Interviewer: The target is an Hpt domain-containing protein from Ferrimonas, possibly just one domain of it: MAVILNETCIDNLAADAGEDLLGELITVFIDEMEHRQEQVREANVMGQYQELAHSIKGSALTFGADALAEIAKEIEHRSKDQDQEVTAKLPELELCLKQTREQYQNYLNKLP

The starting binder is a nanobody: EVQLVESGGGLVQAGGSLRLSCVASGIDIDDSLLAWYRQPPGNERDWVATIFAFSTLYADSVKGRFTVSRDNAKNTLYLQMNSLEPEDTATYYCWDFRNAIWGQGTLVTVSS

The predicted pose of the binder on its target:
Amino acid sequence: MAVILNETCIDNLAADAGEDLLGELITVFIDEMEHRQEQVREANVMGQYQELAHSIKGSALTFGADALAEIAKEIEHRSKDQDQEVTAKLPELELCLKQTREQYQNYLNKLP
Amino acid sequence: EVQLVESGGGLVQAGGSLRLSCVASGIDIDDSLLAWYRQPPGNERDWVATIFAFSTLYADSVKGRFTVSRDNAKNTLYLQMNSLEPEDTATYYCWDFRNAIWGQGTLVTVSS
């Protein structure tokens, strides 16, 4: 079961980084996801899909964005295999990027 | 399997410069949340700098003097340290937030 924001992963990140740094890290993650969403809209070849999906997957796993990581993993895999059906998955990725940014912004707003 | 190996530490006079390296294996550095930490003698580890995606973050004590960067082809994280002060004396560690892995550290000693 893939969640948008894995609270256990965020708790571990907070423990390792300290609560002061956590807010800055989440801000950077949100900004990255916004930038990646723009790149996805501009992408039009398999190599671009693969590269973007690889990067999104890594960032998502680091921050506990499990739903985003799952979609990115599938797109990366299909792109490596030159599976033209991957383009049908791009709207789902864009929606998940938007939902992920919203959830992490809500979390950030609740930090002390 | 995941390894971080720091190098480049040494003895330097105040006002001098050093460049530290952290060579990674078992991870892809371009999709990792990596940081430099330092541990002054007899003290706790302090955060120094973080690099993630398109962003860099620095502790106030090192802003303007230290620059974090990476070379994806060499899978290596760098810390360029300029205008070194005796207070910068510490063992410097590379940290990977996702895998919770430290390097062994490299000692920097800044003499007056």
């Amino acid at each position: 079961m893939a969640v948008i924001l894995n609270e256990t992963c965020i708790d571990n990140l907070a423990a390792d980084a300290g609560e002061d740094l956590l807010g800055e890290l989440i801000t950077v993650f949100i900004d990255e996801m916004e930038h990646r969403q723009e790149q996805v809209r501009e992408a039009n070849v398999m190599g671009q899909y693969q590269e973007l999906a690889h990067s999104i997957k890594g960032s998502a796993l680091t921050f506990g964005a499990d739903a985003l990581a799952e979609i990115a993993k599938e797109i990366e895999h299909r792109s490596k295999d030159q599976d033209q059906e991957v383009t049908a998955k791009l709207p789902e990725l864009e929606l998940c990027l938007k939902q992920t940014r919203e959830q992490y912004q809500n979390y950030l707003n609740k930090l002390p | 399997e995941v390894q971080l190996v720091e190098s480049g530490g040494g003895l330097v006079q105040a006002g001098g410069s050093l460049r530290l390296s952290c060579v990674a294996s078992g991870i892809d550095i371009d999709d990792s949340l990596l940081a430099w930490y330092r541990q002054p003698p007899g003290n706790e580890r302090d955060w120094v700098a973080t690099i993630f995606a398109f962003s860099t973050l620095y502790a106030d004590s090192v802003k303007g003097r230290f620059t974090v960067s990476r070379d994806n082809a060499k899978n290596t994280l760098y810390l360029q340290m300029n205008s070194l002060e005796p207070e910068d004396t510490a063992t410097y560690y590379c940290w990977d937030f996702r895998n919770a892995i430290w390097g062994q550290g490299t000692l920097v000693t800044v003499s007056s």

How does it sit?

Designer: It lies across the target's helices. Numbering each chain sequentially, the binder's CDR1 reaches target His54, Thr62 and Phe63, CDR2 covers the stretch from Glu24 to Arg36, and CDR3 meets Leu13, Asp16, Ala17 and Leu61. All structures and binding changes here are computed predictions, not measurements.

Interviewer: What does F54M do in CDR2?

Designer: Binder Phe54 rests against target Glu32, His35 and Arg36. The substitution is predicted to be neutral. Methionine makes no lasting contact, so the ring may contribute little here.

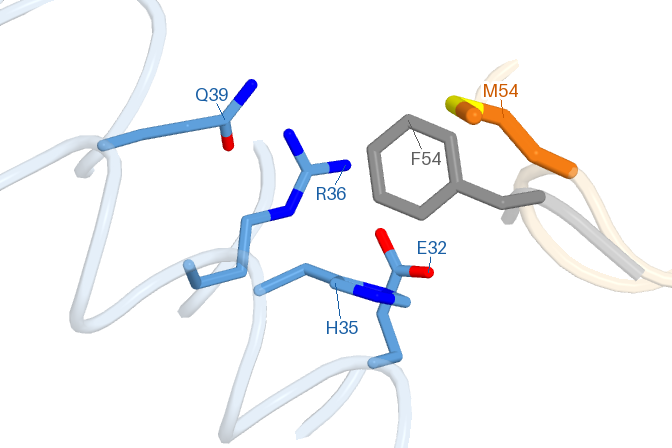
F54M beside target Glu32, His35 and Arg36, with the old side chain gray, the new one orange and target residues blue. Here and below, any dashes link polar atoms that lie close in one sampled model; some don't hold up in repeat predictions, and the text doesn't count them.

Interviewer: And F54Q, a polar replacement for that ring?

Designer: The candidate ranks level with the baseline. Glutamine also finds no stable partner, at no apparent cost.

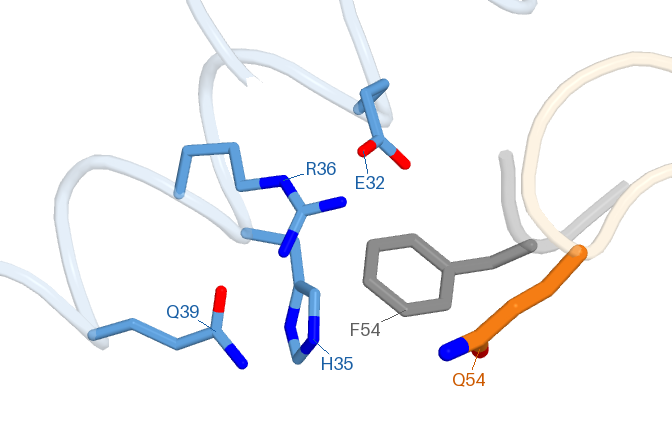
F54Q with target Glu32, His35 and Arg36.

Interviewer: What about the shorter F54T?

Designer: The modelled interface holds steady. Threonine lets go of that patch, while binder Tyr37 gains a hydrogen bond to the target's Asp16 backbone. Phe54 stays.

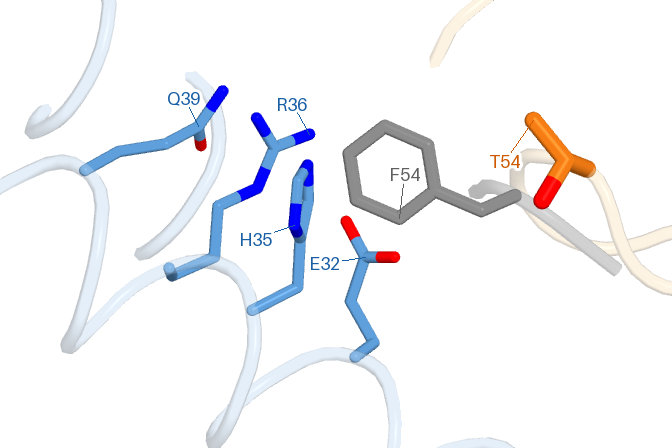
F54T near target Glu32, His35 and Arg36.

Interviewer: Next door, Ala53 touches target Glu32. How does A53F fare?

Designer: It is predicted to be neutral. The ring meets target Arg36 instead, and the Tyr37 bond appears again. The bulk seems to trade one contact for another.

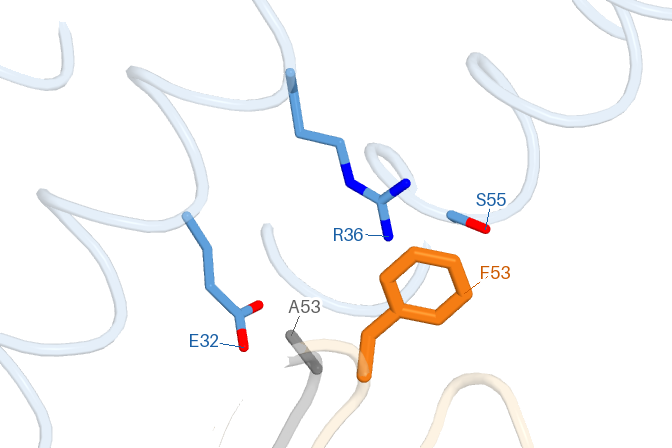
A53F with target Glu32 and Arg36.

Interviewer: In CDR3, Arg98 leans on target Leu61. What happens with R98M?

Designer: That candidate ranks lower. Methionine still touches Leu61, so the contacts don't explain it. Arginine's charge may suit this acidic target.

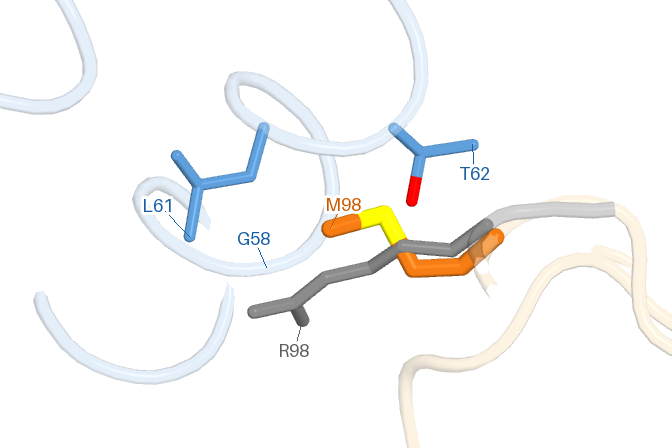
R98M beside target Gly58, Leu61 and Thr62.

Interviewer: Binder Leu57 meets target Glu24 and Val28. What of L57F?

Designer: Its rank is about unchanged. The ring reaches target Leu21, Glu24 and Leu25. Binder Asp31 swaps its hydrogen bond to target His54 for a salt bridge with Arg36, but comes close to the like-charged Glu32. Gains and losses may cancel, and the baseline stands.

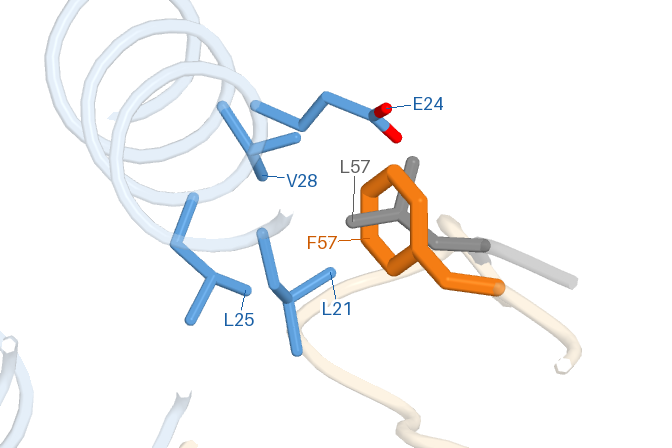
L57F among target Leu21, Glu24, Leu25 and Val28.

Interviewer: F97T replaces a CDR3 ring that contacts target Leu13, Asp16 and Ala17.

Designer: The modelled interface deteriorates. Threonine touches Leu13 and Thr62, and binder Arg98 leaves target Leu61. Other binder residues take up Ala17, but a small side chain probably covers this largely nonpolar patch poorly.

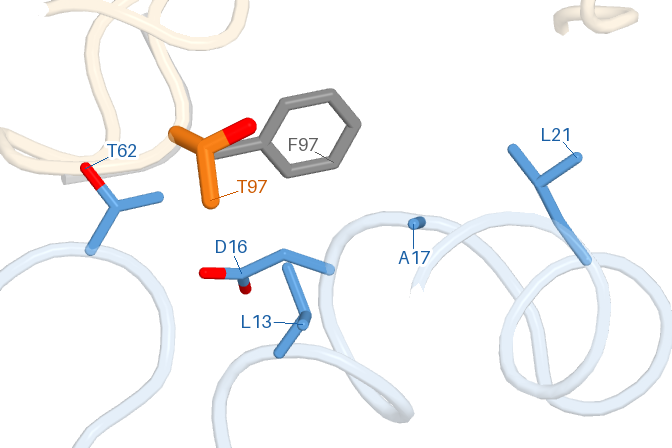
F97T with target Leu13, Asp16, Ala17 and Thr62.

Interviewer: In CDR1, Leu33 sits against target Leu25, Thr62 and Phe63. What does L33I do?

Designer: It is predicted to be beneficial and becomes the baseline. Isoleucine keeps Thr62 and Phe63, while binder Thr50 and Phe52 take over Leu25. Binder Asp31 loses its His54 hydrogen bond, but the Ala53 backbone gains one to target Glu32. Branching nearer the backbone may let CDR2 settle more snugly.

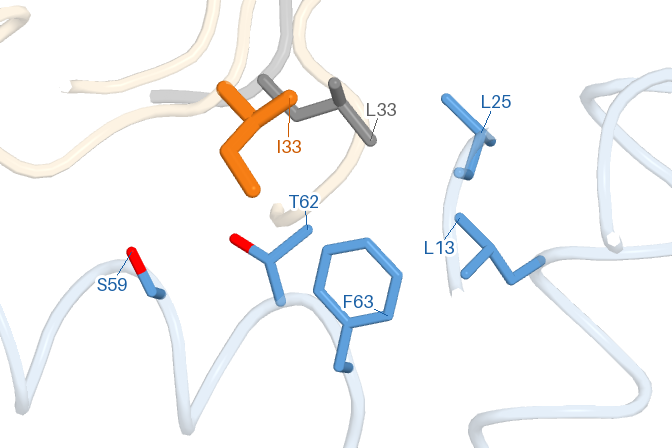
L33I beside target Leu25, Thr62 and Phe63.

Interviewer: On this baseline, Phe54 keeps its neighbours and bonds to target Glu32 through its backbone. And F54K?

Designer: It ranks far lower. Lysine holds no steady contact, and binder Thr50 and Phe52 come off target Leu25. Repulsion from target Arg36 could contribute, or the position may matter more now that CDR2 has shifted.

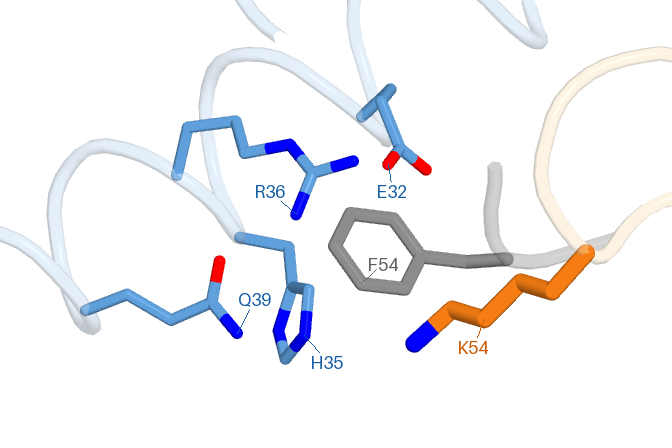
F54K near target Glu32, His35 and Arg36.

Interviewer: What if the same ring is replaced through F54I?

Designer: The modelled interface improves, and Ile54 joins Ile33 in the baseline. It keeps the backbone bond and touches the same Glu32, His35 and Arg36, so the contacts offer no explanation. A compact hydrophobic shape may simply fit better.

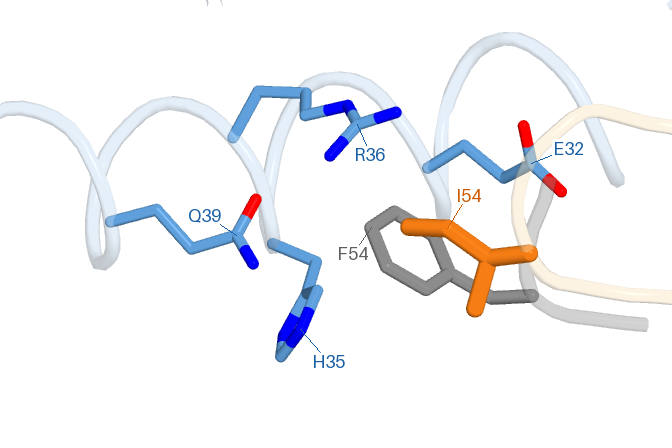
F54I against target Glu32, His35 and Arg36.

Interviewer: Binder Phe52 nestles among target Leu25, Val28, Glu32 and Phe63. F52Y adds a hydroxyl.

Designer: That is predicted to be strongly deleterious. Tyrosine hydrogen-bonds to Glu32 and touches Phe29 but loses Leu25, while binder Asp30 and Asp31 lose their hold on target His54. Accommodating a hydroxyl in this mostly greasy site probably displaces the binder.

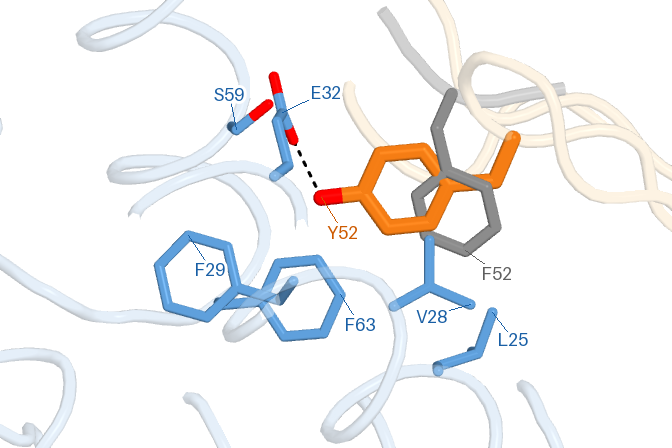
F52Y among target Leu25, Val28, Phe29, Glu32 and Phe63.

Interviewer: Ile33 now contacts target Ser59, Thr62 and Phe63. How about I33V?

Designer: The candidate ranks about the same. Valine retains only Thr62, suggesting that a branched, nonpolar shape matters more than reach. Isoleucine stays.

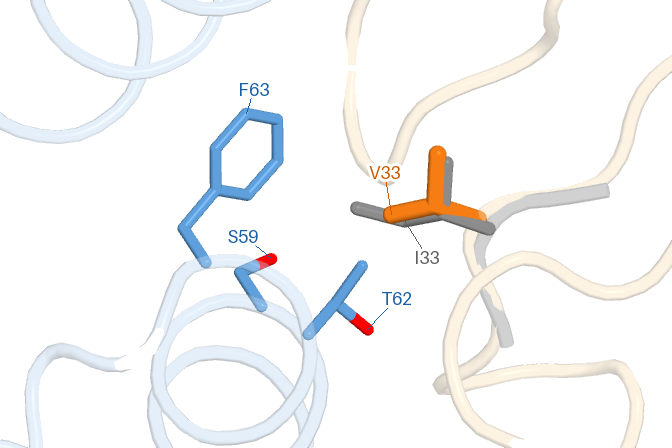
I33V beside target Ser59, Thr62 and Phe63.

Interviewer: And I54R, where isoleucine lies against target Glu32, His35 and Arg36?

Designer: The modelled interface deteriorates sharply. Arginine touches only His35, and the backbone bond to Glu32 goes. As with lysine, a long, positive side chain seems ill suited beside Arg36, even with an acid nearby.

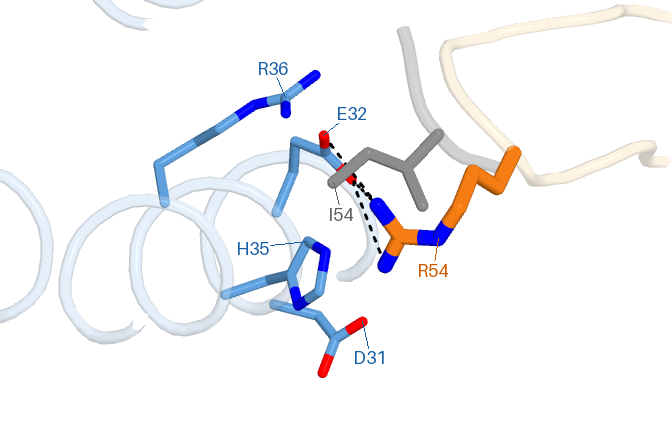
I54R with target Glu32, His35 and Arg36.

Interviewer: What does I33S do at the site by target Ser59, Thr62 and Phe63?

Designer: It ranks far lower. No reliable binding pose emerges, so there are no contacts to interpret. Since valine is tolerated, serine is presumably too small or too polar.

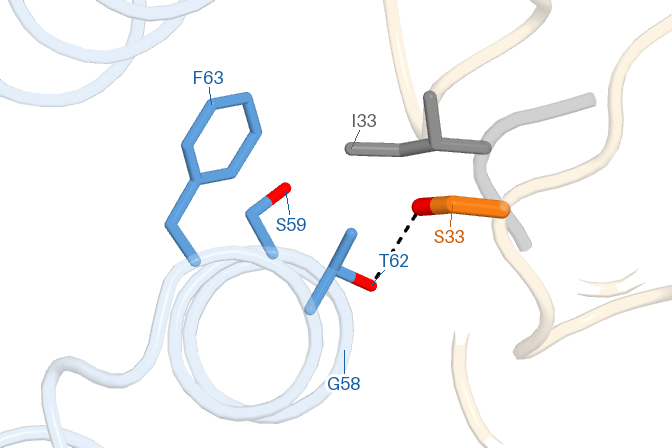
I33S with target Ser59, Thr62 and Phe63.

Interviewer: Binder Asp31 rests by target His54 and Gly58. What follows from D31L?

Designer: The substitution is predicted to be highly deleterious. Leucine keeps His54 but not Gly58, and binder Ala53 loses its backbone bond to target Glu32. This spot may need aspartate's charge or compactness.

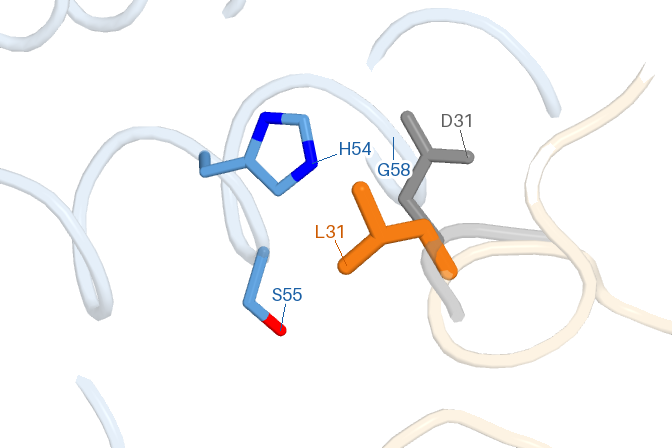
D31L near target His54 and Gly58.

Interviewer: In the baseline, Phe97 touches target Leu13 and Leu25. How does F97W compare?

Designer: It ranks higher and is carried forward. Tryptophan keeps both and adds Asp16, Ala17 and Leu21. Its broader ring probably buries more nonpolar surface, consistent with threonine's lower rank here.

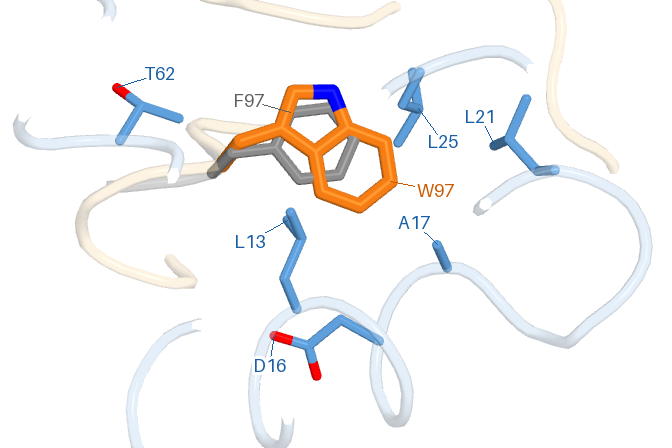
F97W among target Leu13, Asp16, Ala17, Leu21 and Leu25.

Interviewer: D31N turns the acid beside target His54 and Gly58 into an amide.

Designer: The modelled interface deteriorates severely, although asparagine keeps both contacts and hydrogen-bonds to His54. The contacts don't account for that. Both leucine and asparagine remove the negative charge, so I infer that it matters, perhaps because target Lys57 is nearby.

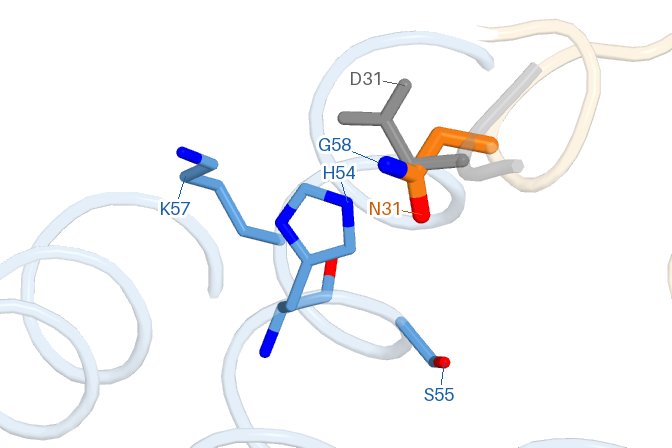
D31N with target His54, Lys57 and Gly58.

Interviewer: Which design comes out best overall?

Designer: The one carrying L33I, F54I and F97W. It ranks far higher than the start, and its interface is predicted with confidence: EVQLVESGGGLVQAGGSLRLSCVASGIDIDDSILAWYRQPPGNERDWVATIFAISTLYADSVKGRFTVSRDNAKNTLYLQMNSLEPEDTATYYCWDWRNAIWGQGTLVTVSS

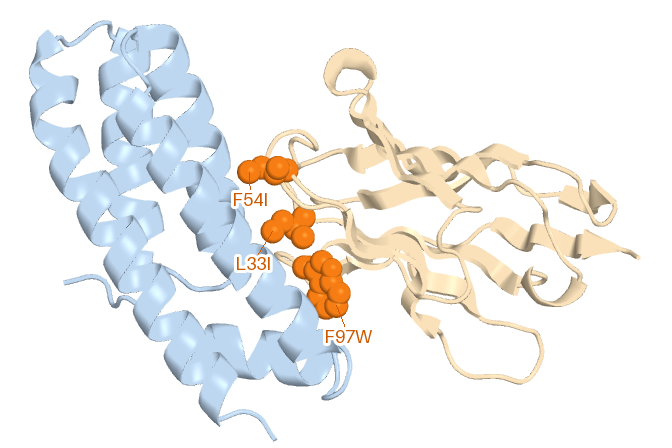
The final complex, with the target pale blue, the binder pale orange and the side chains that differ from the start as orange spheres.

Interviewer: So what does this target want from a binder?

Designer: The predictions favor well-fitted hydrophobic side chains with particular charges alongside. On the binder, that means isoleucine or valine at 33 against target Thr62, phenylalanine at 52 by Leu25, Val28 and Phe63, and tryptophan at 97 over the patch from Leu13 to Leu25. Isoleucine is preferred at 54, where the CDR2 backbone bonds to target Glu32. Binder Asp31 is worth keeping by target His54, as is Arg98 by Leu61.

Larger rings at binder positions 53 and 57 bring no predicted gain. The predictions disfavor a positive charge at 54, a hydroxyl on the ring at 52, small polar residues at 33 or 97, and removing the charge at 31 or 98.